The target is the Ribonuclease R winged-helix domain-containing protein from Halohasta.

Target sequence: MDCDNETHPTDSPPDETILHLLEEHKALPTDRIAAEIEESIATIRDRLKMMAEVGLIERRETANGDVWLIW

Starting antibody Fv, numbered sequentially along each chain: VH: EVQLVESGGGLVQPGGSLRLSCAASGFTISDSAMSWVRQAPGKGPEWVANIYPVSGAIHYVDSVKGRFTISRDNAKNSLYLQMNSLRAEDTAVYYCARMGFTEKAKDYWGQGTLVTVSS VL: DIQMTQSPSSLSASVGDRVTVTCRASEFVIFNLNWYQQKPGKAPKVLIYAADRLQSGVPSRFSGSGSGTDFTLTISSLQPEDFATYYCQQTYSNVITFGQGTKLEIK

Folding the sequences together gives this model.
């Protein structure tokens, strides 16, 4: 997973929708984001990890799974 | 190395205008939430405005809405604050700040530029 | 807007003391709460983010705790360089707000 290459995470339609959701809700778990976008959890998790690697969002590991937040 | 360098501050009369600039280096400005934060003499910081990286969504503190405009120029890797209809209570040091706390995009504040609004 | 109320407004302490500063949000902010240190003539510097995560390069004597509305910054063994003003900041709302500050004076 290389988030420092020419492929910018924001060039993907799911990424823009994810950021809109997080701007509105500030913090959401992976399954809630996947449900809102109507995408598989696996696909959304891959995009969320990429977005966190470049510093667009923050990953918070909790006992109930990952929660993703924006600043 | 990350750098944020503010400029454009100065003395201005009430009702006047100033445009603040913030030149960023060491990171791509469009990848981070960017903010202007001000601090009046003897007071704590007050967040003024931000712009989000992807959505481009912009938010302002109520006291500056309709008077201030945040923008960025990705080609120049720069953030701006256009300040119109300035008031005495806008007197402060204005900081450009990157909003992020991860290891790859740590929080960083510039040195600030002083804006004085006085008759 | 979410009001952030810090307590105490100021305190004096000796080198080696354990110091605790609290921050209360007027609304639930989950864990979107940061702690900043500011020394005279300098920009604020983040110490703790996401309520309890230590920023890289910050000494481990600093720690944060809490969630929801009540948050605490702790300095486990105060050092002379910790003389500063401390601010909490919430980033849960689209309108970001800081606490009024806690001035820490070293005896």
């Amino acid at each position: 997973m290389d988030c420092d290459n020419e492929t910018h995470p924001t060039d993907s339609p799911p990424d823009e929708t994810i950021l809109h959701l997080l701007e509105e809700h500030k913090a959401l778990p992976t399954d809630r984001i996947a449900a809102e976008i109507e995408e598989s959890i696996a696909t959304i998790r891959d995009r969320l990890k990429m977005m966190a690697e470049v510093g667009l969002i923050e990953r918070r590991e909790t006992a109930n799974g990952d929660v993703w937040l924006i600043w | 190395e990350v750098q944020l360098v503010e400029s454009g501050g100065g003395l201005v009369q009430p009702g006047g205008s100033l445009r603040l600039s913030c030149a960023a280096s060491g990171f791509t400005i469009s990848d981070s939430a960017m903010s202007w934060v001000r601090q009046a003499p003897g007071k704590g910081p007050e967040w003024v405005a931000n712009i989000y990286p992807v959505s481009g969504a912009i938010h302002y503190v109520d006291s500056v809405k309709g008077r201030f405009t945040i923008s960025r120029d990705n080609a120049k890797n720069s953030l701006y604050l256009q300040m119109n209809s300035l008031r005495a209570e806008d007197t402060a040091v204005y900081y450009c700040a990157r909003m992020g706390f991860t290891e790859k995009a740590k929080d960083y504040w510039g040195q600030g530029t002083l804006v004085t609004v006085s008759s | 807007d979410i009001q952030m109320t810090q307590s105490p407004s100021s305190l004096s302490a000796s080198v080696g003391d354990r110091v605790t500063v609290t921050c209360r949000a007027s609304e639930f902010v989950i864990f979107n709460l940061n702690w900043y240190q500011q020394k005279p003539g300098k920009a604020p510097k983040v110490l703790i983010y996401a309520a309890d995560r230590l920023q890289s390069g910050v000494p481990s004597r600093f720690s944060g705790s809490g969630s929801g509305t009540d948050f605490t910054l702790t300095i486990s063994s105060l050092q002379p360089e910790d003389f500063a003003t401390y601010y909490c900041q919430q980033t849960y709302s689209n309108v970001i707000t800081f606490g009024q500050g806690t001035k820490l004076e070293i005896k």

All structures and changes in binding described here were computed from predicted interfaces, not measured.

Step 1 combined heavy F101Y and light F31Y. Heavy Phe101 had rested on target Trp71, and light Phe31 on target Arg60, Val67 and Leu69. Predicted binding by the variant trailed that of the baseline, the starting design. No reliable pose emerged, so neither added hydroxyl could be singled out.

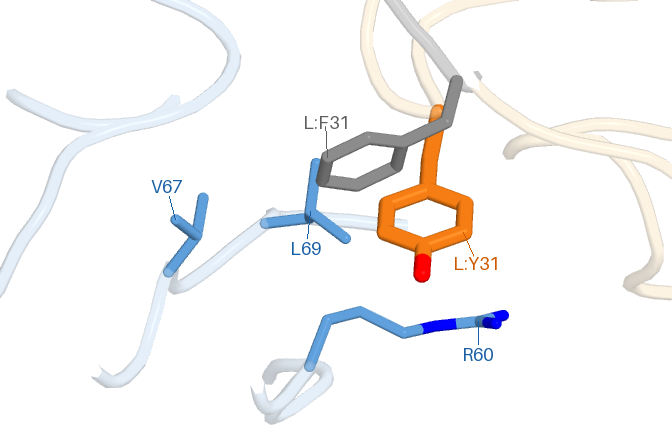
Light F31Y beside target Arg60, Val67 and Leu69, with the old side chain gray, the new one orange and the target's residues blue. Dashes in these pictures mark polar contacts in a single prediction; the text counts only contacts that most of the models share.

Step 2 made heavy Y52F and light S93F. Heavy Tyr52 had lain against target Glu23 and Ile70 and hydrogen-bonded to the Trp71 backbone, while light Ser93 grazed target Lys26. The binder bearing both changes was predicted to underperform the baseline. Its placement was uncertain, but losing the tyrosine hydroxyl may have contributed.

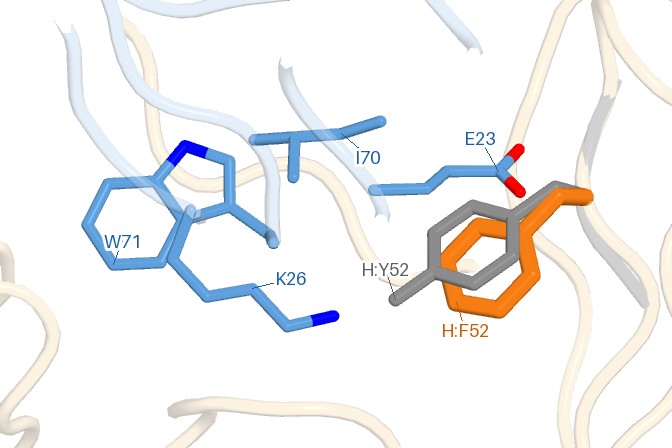
Heavy Y52F, overlaid on the earlier pose, with target Glu23, Lys26, Ile70 and Trp71.

Step 3 tried light Y92K alone, replacing a CDR-L3 ring that leaned on target Lys26. Computed binding rose sharply, and this became the baseline. Light Lys92 only brushed target His25 and Lys26, but heavy Tyr52 now reached Lys26, and heavy Val54 gained packing and a backbone hydrogen bond with target Glu23. Light Ala50 left target Trp71. Charge pairing could not explain a lysine beside a lysine, so removing the ring probably let the heavy chain settle better.

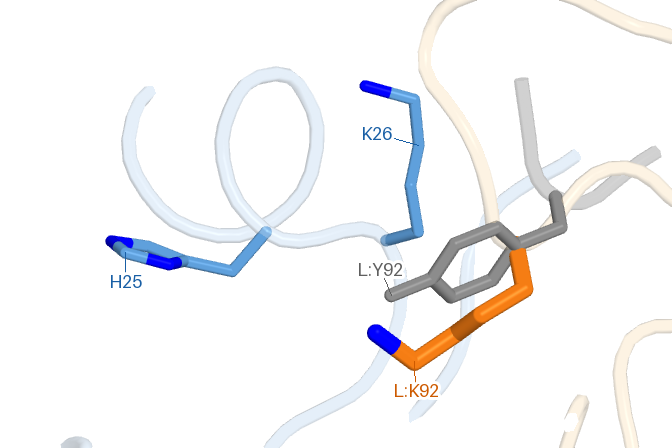
Light Y92K near target His25 and Lys26.

Step 4 paired light Y49L with light A51N. Light Tyr49, a framework residue, had touched target Glu58, while light Ala51 had no lasting contact. The model predicted greatly impaired binding. Light Leu49 met target Trp71, and light Asn51 found no partner. CDR-H3 gained contacts with target Ile57 and Glu58, but heavy Tyr52 lost target Lys26 and Ile70. Similar shifts recurred elsewhere, so they did not settle the cause.

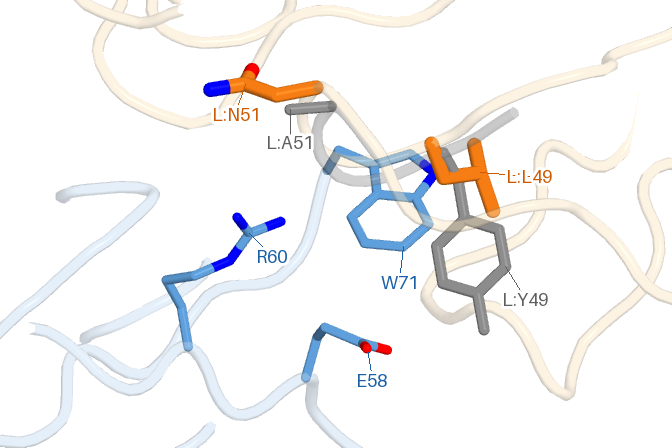
Light Y49L and A51N with target Glu58, Arg60 and Trp71.

Step 5 introduced heavy D31Y and light T91S. Heavy Asp31 had no stable contact, and light Thr91 sat against target Trp71. The predicted verdict was a much poorer binder. Heavy Tyr31 skimmed target Leu56, and light Ser91 hardly reached target Lys26 and Trp71. Heavy Val54 gained target Glu16 but lost its packing on His20 and Glu23. Removing threonine's methyl group may have loosened the fit.

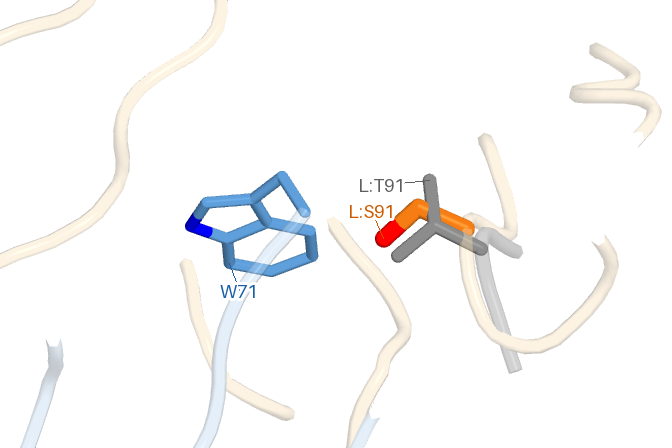
Light T91S beside target Trp71.

Step 6 tested light N32H, at a CDR-L1 asparagine that hydrogen-bonded to the backbone of target Lys26. Modelled binding fell far behind that of the baseline. No dependable pose was found, though the larger imidazole may not have fitted among these particular neighbours.

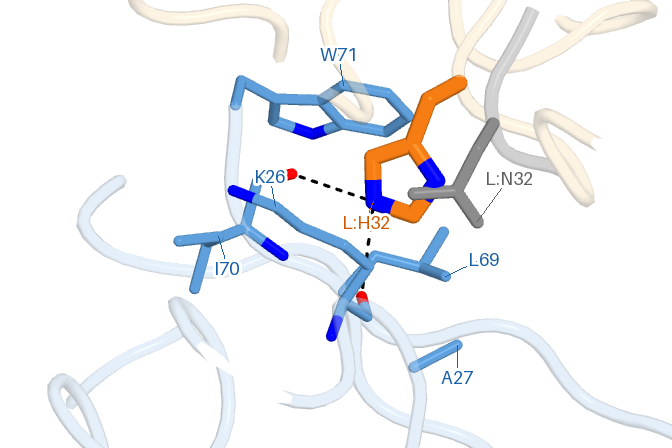
Light N32H with target Lys26, Ala27, Leu69, Ile70 and Trp71.

Step 7 brought together heavy A33R, light D52E and light R53Q. Heavy Ala33 had no steady partner. Light Asp52 had formed a salt bridge with target Arg60, and light Arg53 had bridged to target Glu58 and hydrogen-bonded to the Arg59 backbone. This binder was predicted to perform far below the baseline, and its pose was unresolved. Lengthening the acid and neutralizing the base plausibly disturbed the charge pairing.

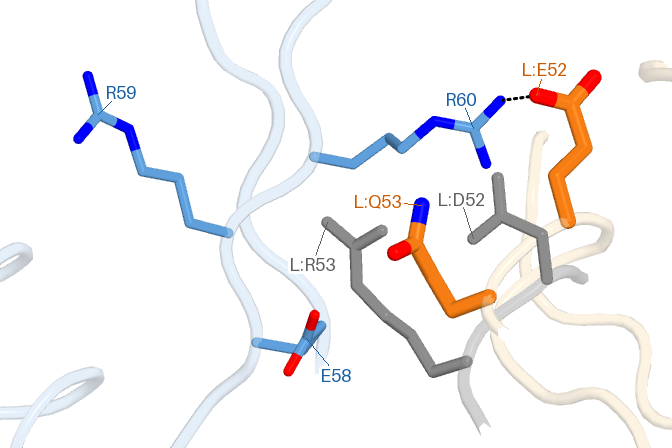
Light R53Q and D52E with target Glu58, Arg59 and Arg60.

Step 8 made heavy T102D, light I30L and light T91V. Heavy Thr102 had touched target Gly55, light Ile30 had grazed target Ala27 and Val67, and light Thr91 had rested on target Trp71. Computed binding dropped steeply, with no trustworthy pose. Adding a carboxylate near an acidic target was one possible cause.

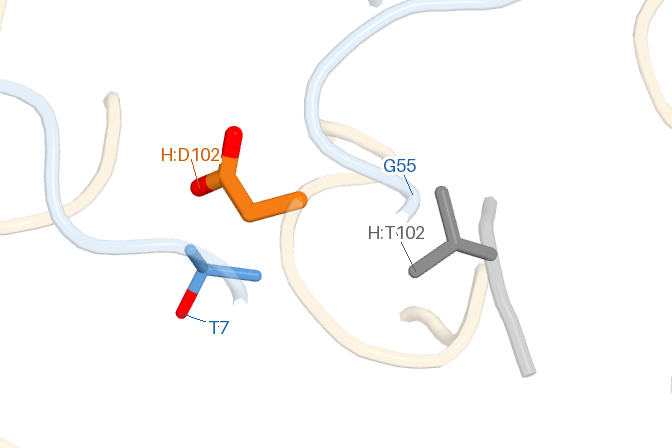
Heavy T102D, overlaid on the earlier pose, with target Thr7 and Gly55.

Step 9 combined heavy F101Y, light N32H and light Y49Q. Heavy Phe101 had contacted target Glu58, Ile70 and Trp71, light Asn32 the target Lys26 backbone, and light Tyr49 target Glu58. The model predicted improved binding, and all three changes entered the baseline.

Heavy Tyr101 hydrogen-bonded to target Glu23, packed against Ile70 and paired its backbone with that of Trp71. Light His32 nestled against target Lys26, Leu69 and Trp71 and hydrogen-bonded to the Ile70 backbone, while light Gln49 also met Trp71. Heavy Tyr52 lost target Lys26 and Ile70. Because N32H had fared badly alone, the changes probably worked together to reorganize the site around the tryptophan.

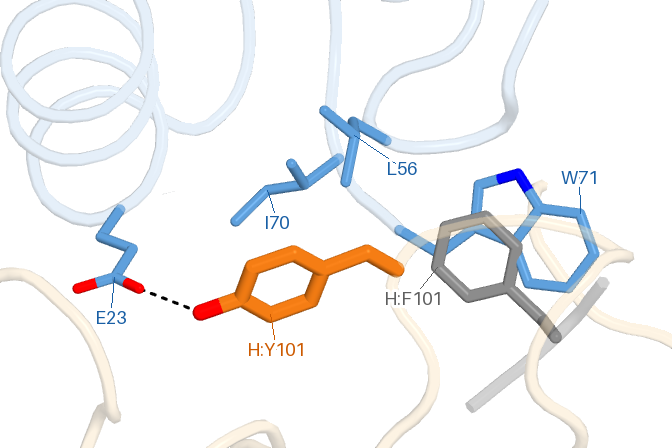
Heavy F101Y, with the earlier binder overlaid on the variant's pose, near target Glu23, Leu56, Ile70 and Trp71.

Step 10 tried light F31I, Q49L and T91W. Light Phe31 had lain against target Arg60 and Thr62, light Gln49 had touched target Trp71, and light Thr91 had hydrogen-bonded to that tryptophan's backbone. The variant was predicted to be a far weaker binder and could not be placed reliably. A bulky indole replacing the threonine may have crowded the site.

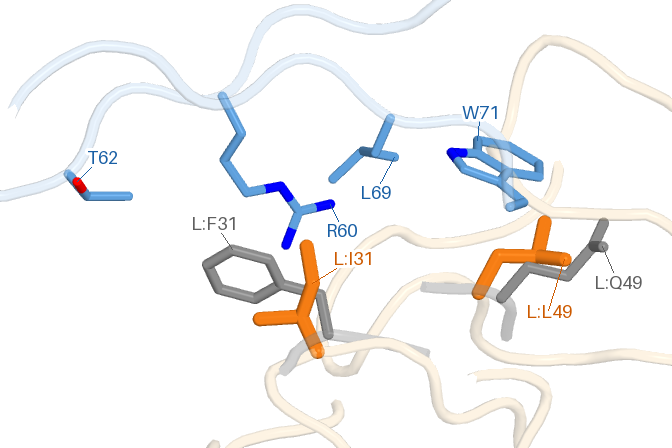
Light F31I and Q49L, overlaid on the earlier pose, with target Arg60, Thr62, Leu69 and Trp71.

Step 11 paired heavy D107E with light F31Y. Heavy Asp107 had no persistent contact, and light Phe31 still lay on target Arg60 and Thr62. Predicted binding surpassed that of the baseline, and both changes were kept. Light Tyr31 packed against target Arg60 and Leu69, heavy Glu107 stayed out of contact, and heavy Thr102 lost its packing on target Gly55. The ring's seating may have helped, but F31Y was never isolated and had been part of the setback in step 1.

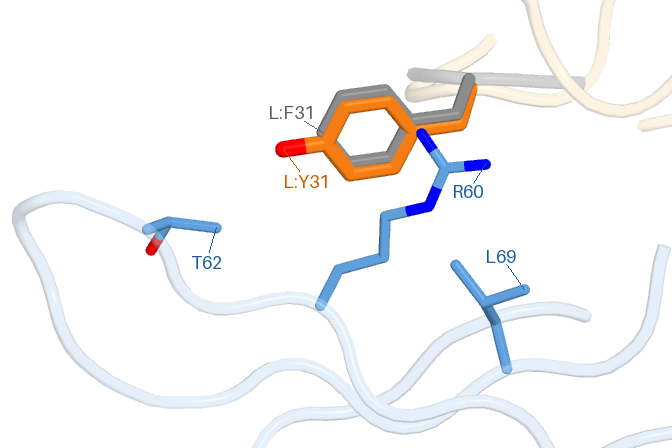
Light F31Y with target Arg60, Thr62 and Leu69.

Step 12 made heavy T102S and light K92F. Heavy Thr102 had hydrogen-bonded to the target Gly55 backbone and touched Ile57, and light Lys92 had rested on target Lys26. The binder bearing these changes was predicted to do much worse than the baseline, with no clear pose. Restoring a ring at light 92 may have undone the benefit of step 3, although the lost threonine methyl could also have mattered.

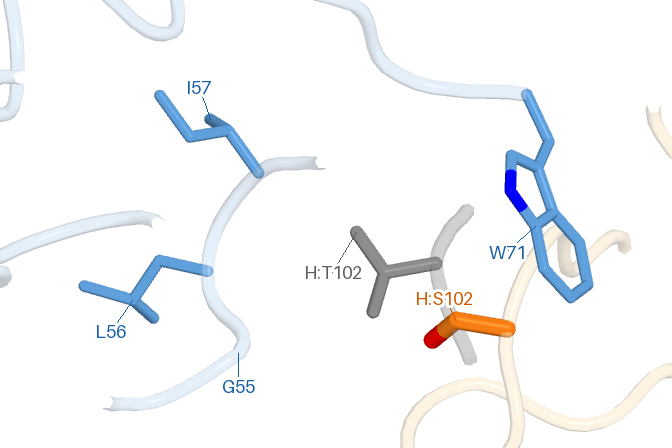
Heavy T102S, overlaid on the earlier pose, with target Gly55, Leu56, Ile57 and Trp71.

Step 13 introduced heavy P53T, light D52K and light R53P. Heavy Pro53 had touched target Glu23. Light Asp52 and Arg53 had held their salt bridges to target Arg60 and Glu58, with the light-chain arginine also against target Trp71. Computed binding was down heavily, and the pose was uncertain. A lysine facing target Arg60 and an uncharged proline probably removed both bridges.

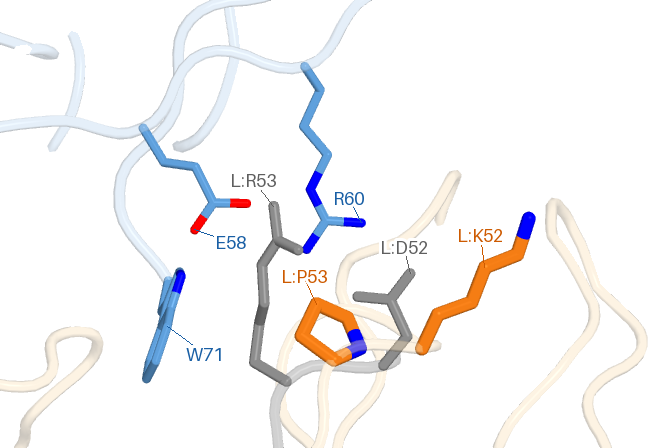
Light R53P and D52K, overlaid on the earlier pose, with target Glu58, Arg60 and Trp71.

Step 14 combined heavy P53K, heavy E103F and light Q49I. Heavy Pro53 had contacted target Glu23, while heavy Glu103 and light Gln49 both touched target Trp71. The model predicted severely impaired binding. Heavy Lys53 made a backbone hydrogen bond to target Glu23, heavy Phe103 moved to target Glu58, and light Ile49 stayed on Trp71. Light Ala50 and Arg53 lost the tryptophan, suggesting a poorer enclosure despite new CDR-H3 hydrogen bonds to it.

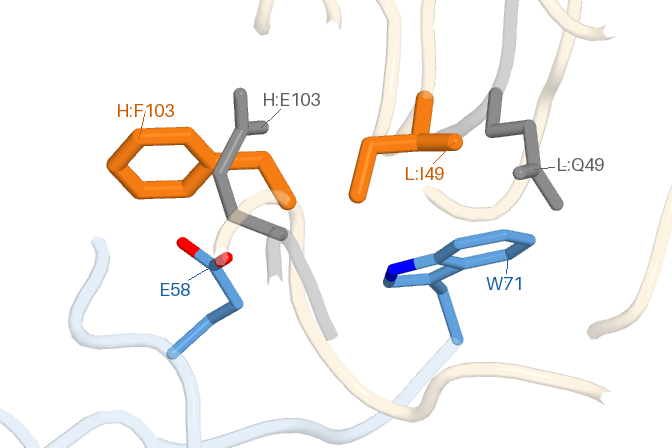
Heavy E103F and light Q49I with target Glu58 and Trp71.

Step 15 made light H32F, Q49Y and K92Y. Light His32 had touched target Lys26 and Trp71 and hydrogen-bonded to the Ile70 backbone. Light Gln49 had rested on target Trp71, and light Lys92 on target Lys26. The prediction was a much poorer binder, without a credible pose. Phenylalanine could not supply histidine's hydrogen bond, and the returning tyrosines may have added crowding.

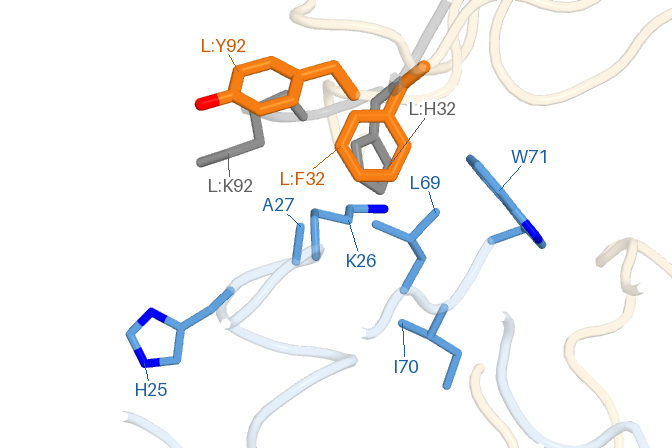
Light H32F and K92Y with target His25, Lys26, Ala27, Leu69, Ile70 and Trp71.

The best design came from step 11. It carried heavy F101Y and D107E with light F31Y, N32H, Y49Q and Y92K, had a confidently modelled interface, and was predicted to bind far better than the start.

Final sequence: VH: EVQLVESGGGLVQPGGSLRLSCAASGFTISDSAMSWVRQAPGKGPEWVANIYPVSGAIHYVDSVKGRFTISRDNAKNSLYLQMNSLRAEDTAVYYCARMGYTEKAKEYWGQGTLVTVSS VL: DIQMTQSPSSLSASVGDRVTVTCRASEFVIYHLNWYQQKPGKAPKVLIQAADRLQSGVPSRFSGSGSGTDFTLTISSLQPEDFATYYCQQTKSNVITFGQGTKLEIK

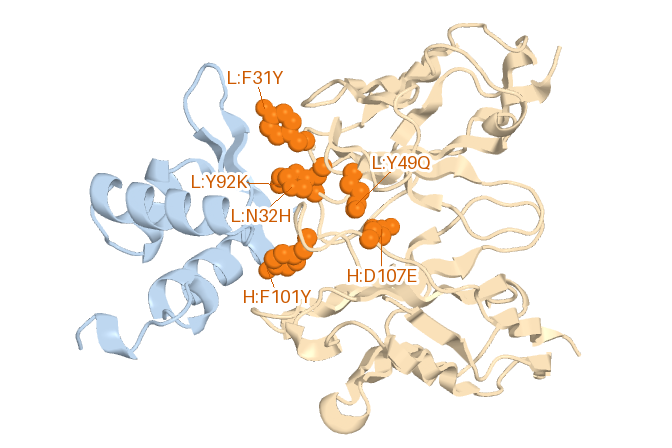
The whole final complex, with the target pale blue, the binder pale orange and side chains that differ from the start as orange spheres.

The predictions favor a binder that surrounds the target's terminal Trp71 and hydrogen-bonds to the backbone there and at Ile70. Heavy Tyr101 with light His32, Gln49 and Thr91 did this as a set, combining packing with polar groups. On the target's helix, Glu23 suited hydroxyl donors at heavy 55 and 101, while heavy Val54 covered Glu16, Leu19 and His20. On the strand, target Arg60 and Glu58 suited opposite charges, light Asp52 and Arg53, with an aromatic ring at light 31 across Arg60 and Leu69.

The predictions argue against a ring at light 92, the only position where an isolated change helped. More tentatively, since these came in combinations, they disfavor altering the salt bridges, replacing the threonines at light 91 and heavy 102, or putting aliphatic residues at light 49. Changes around target Trp71 are best judged together, because the same histidine was disfavored alone and retained in company.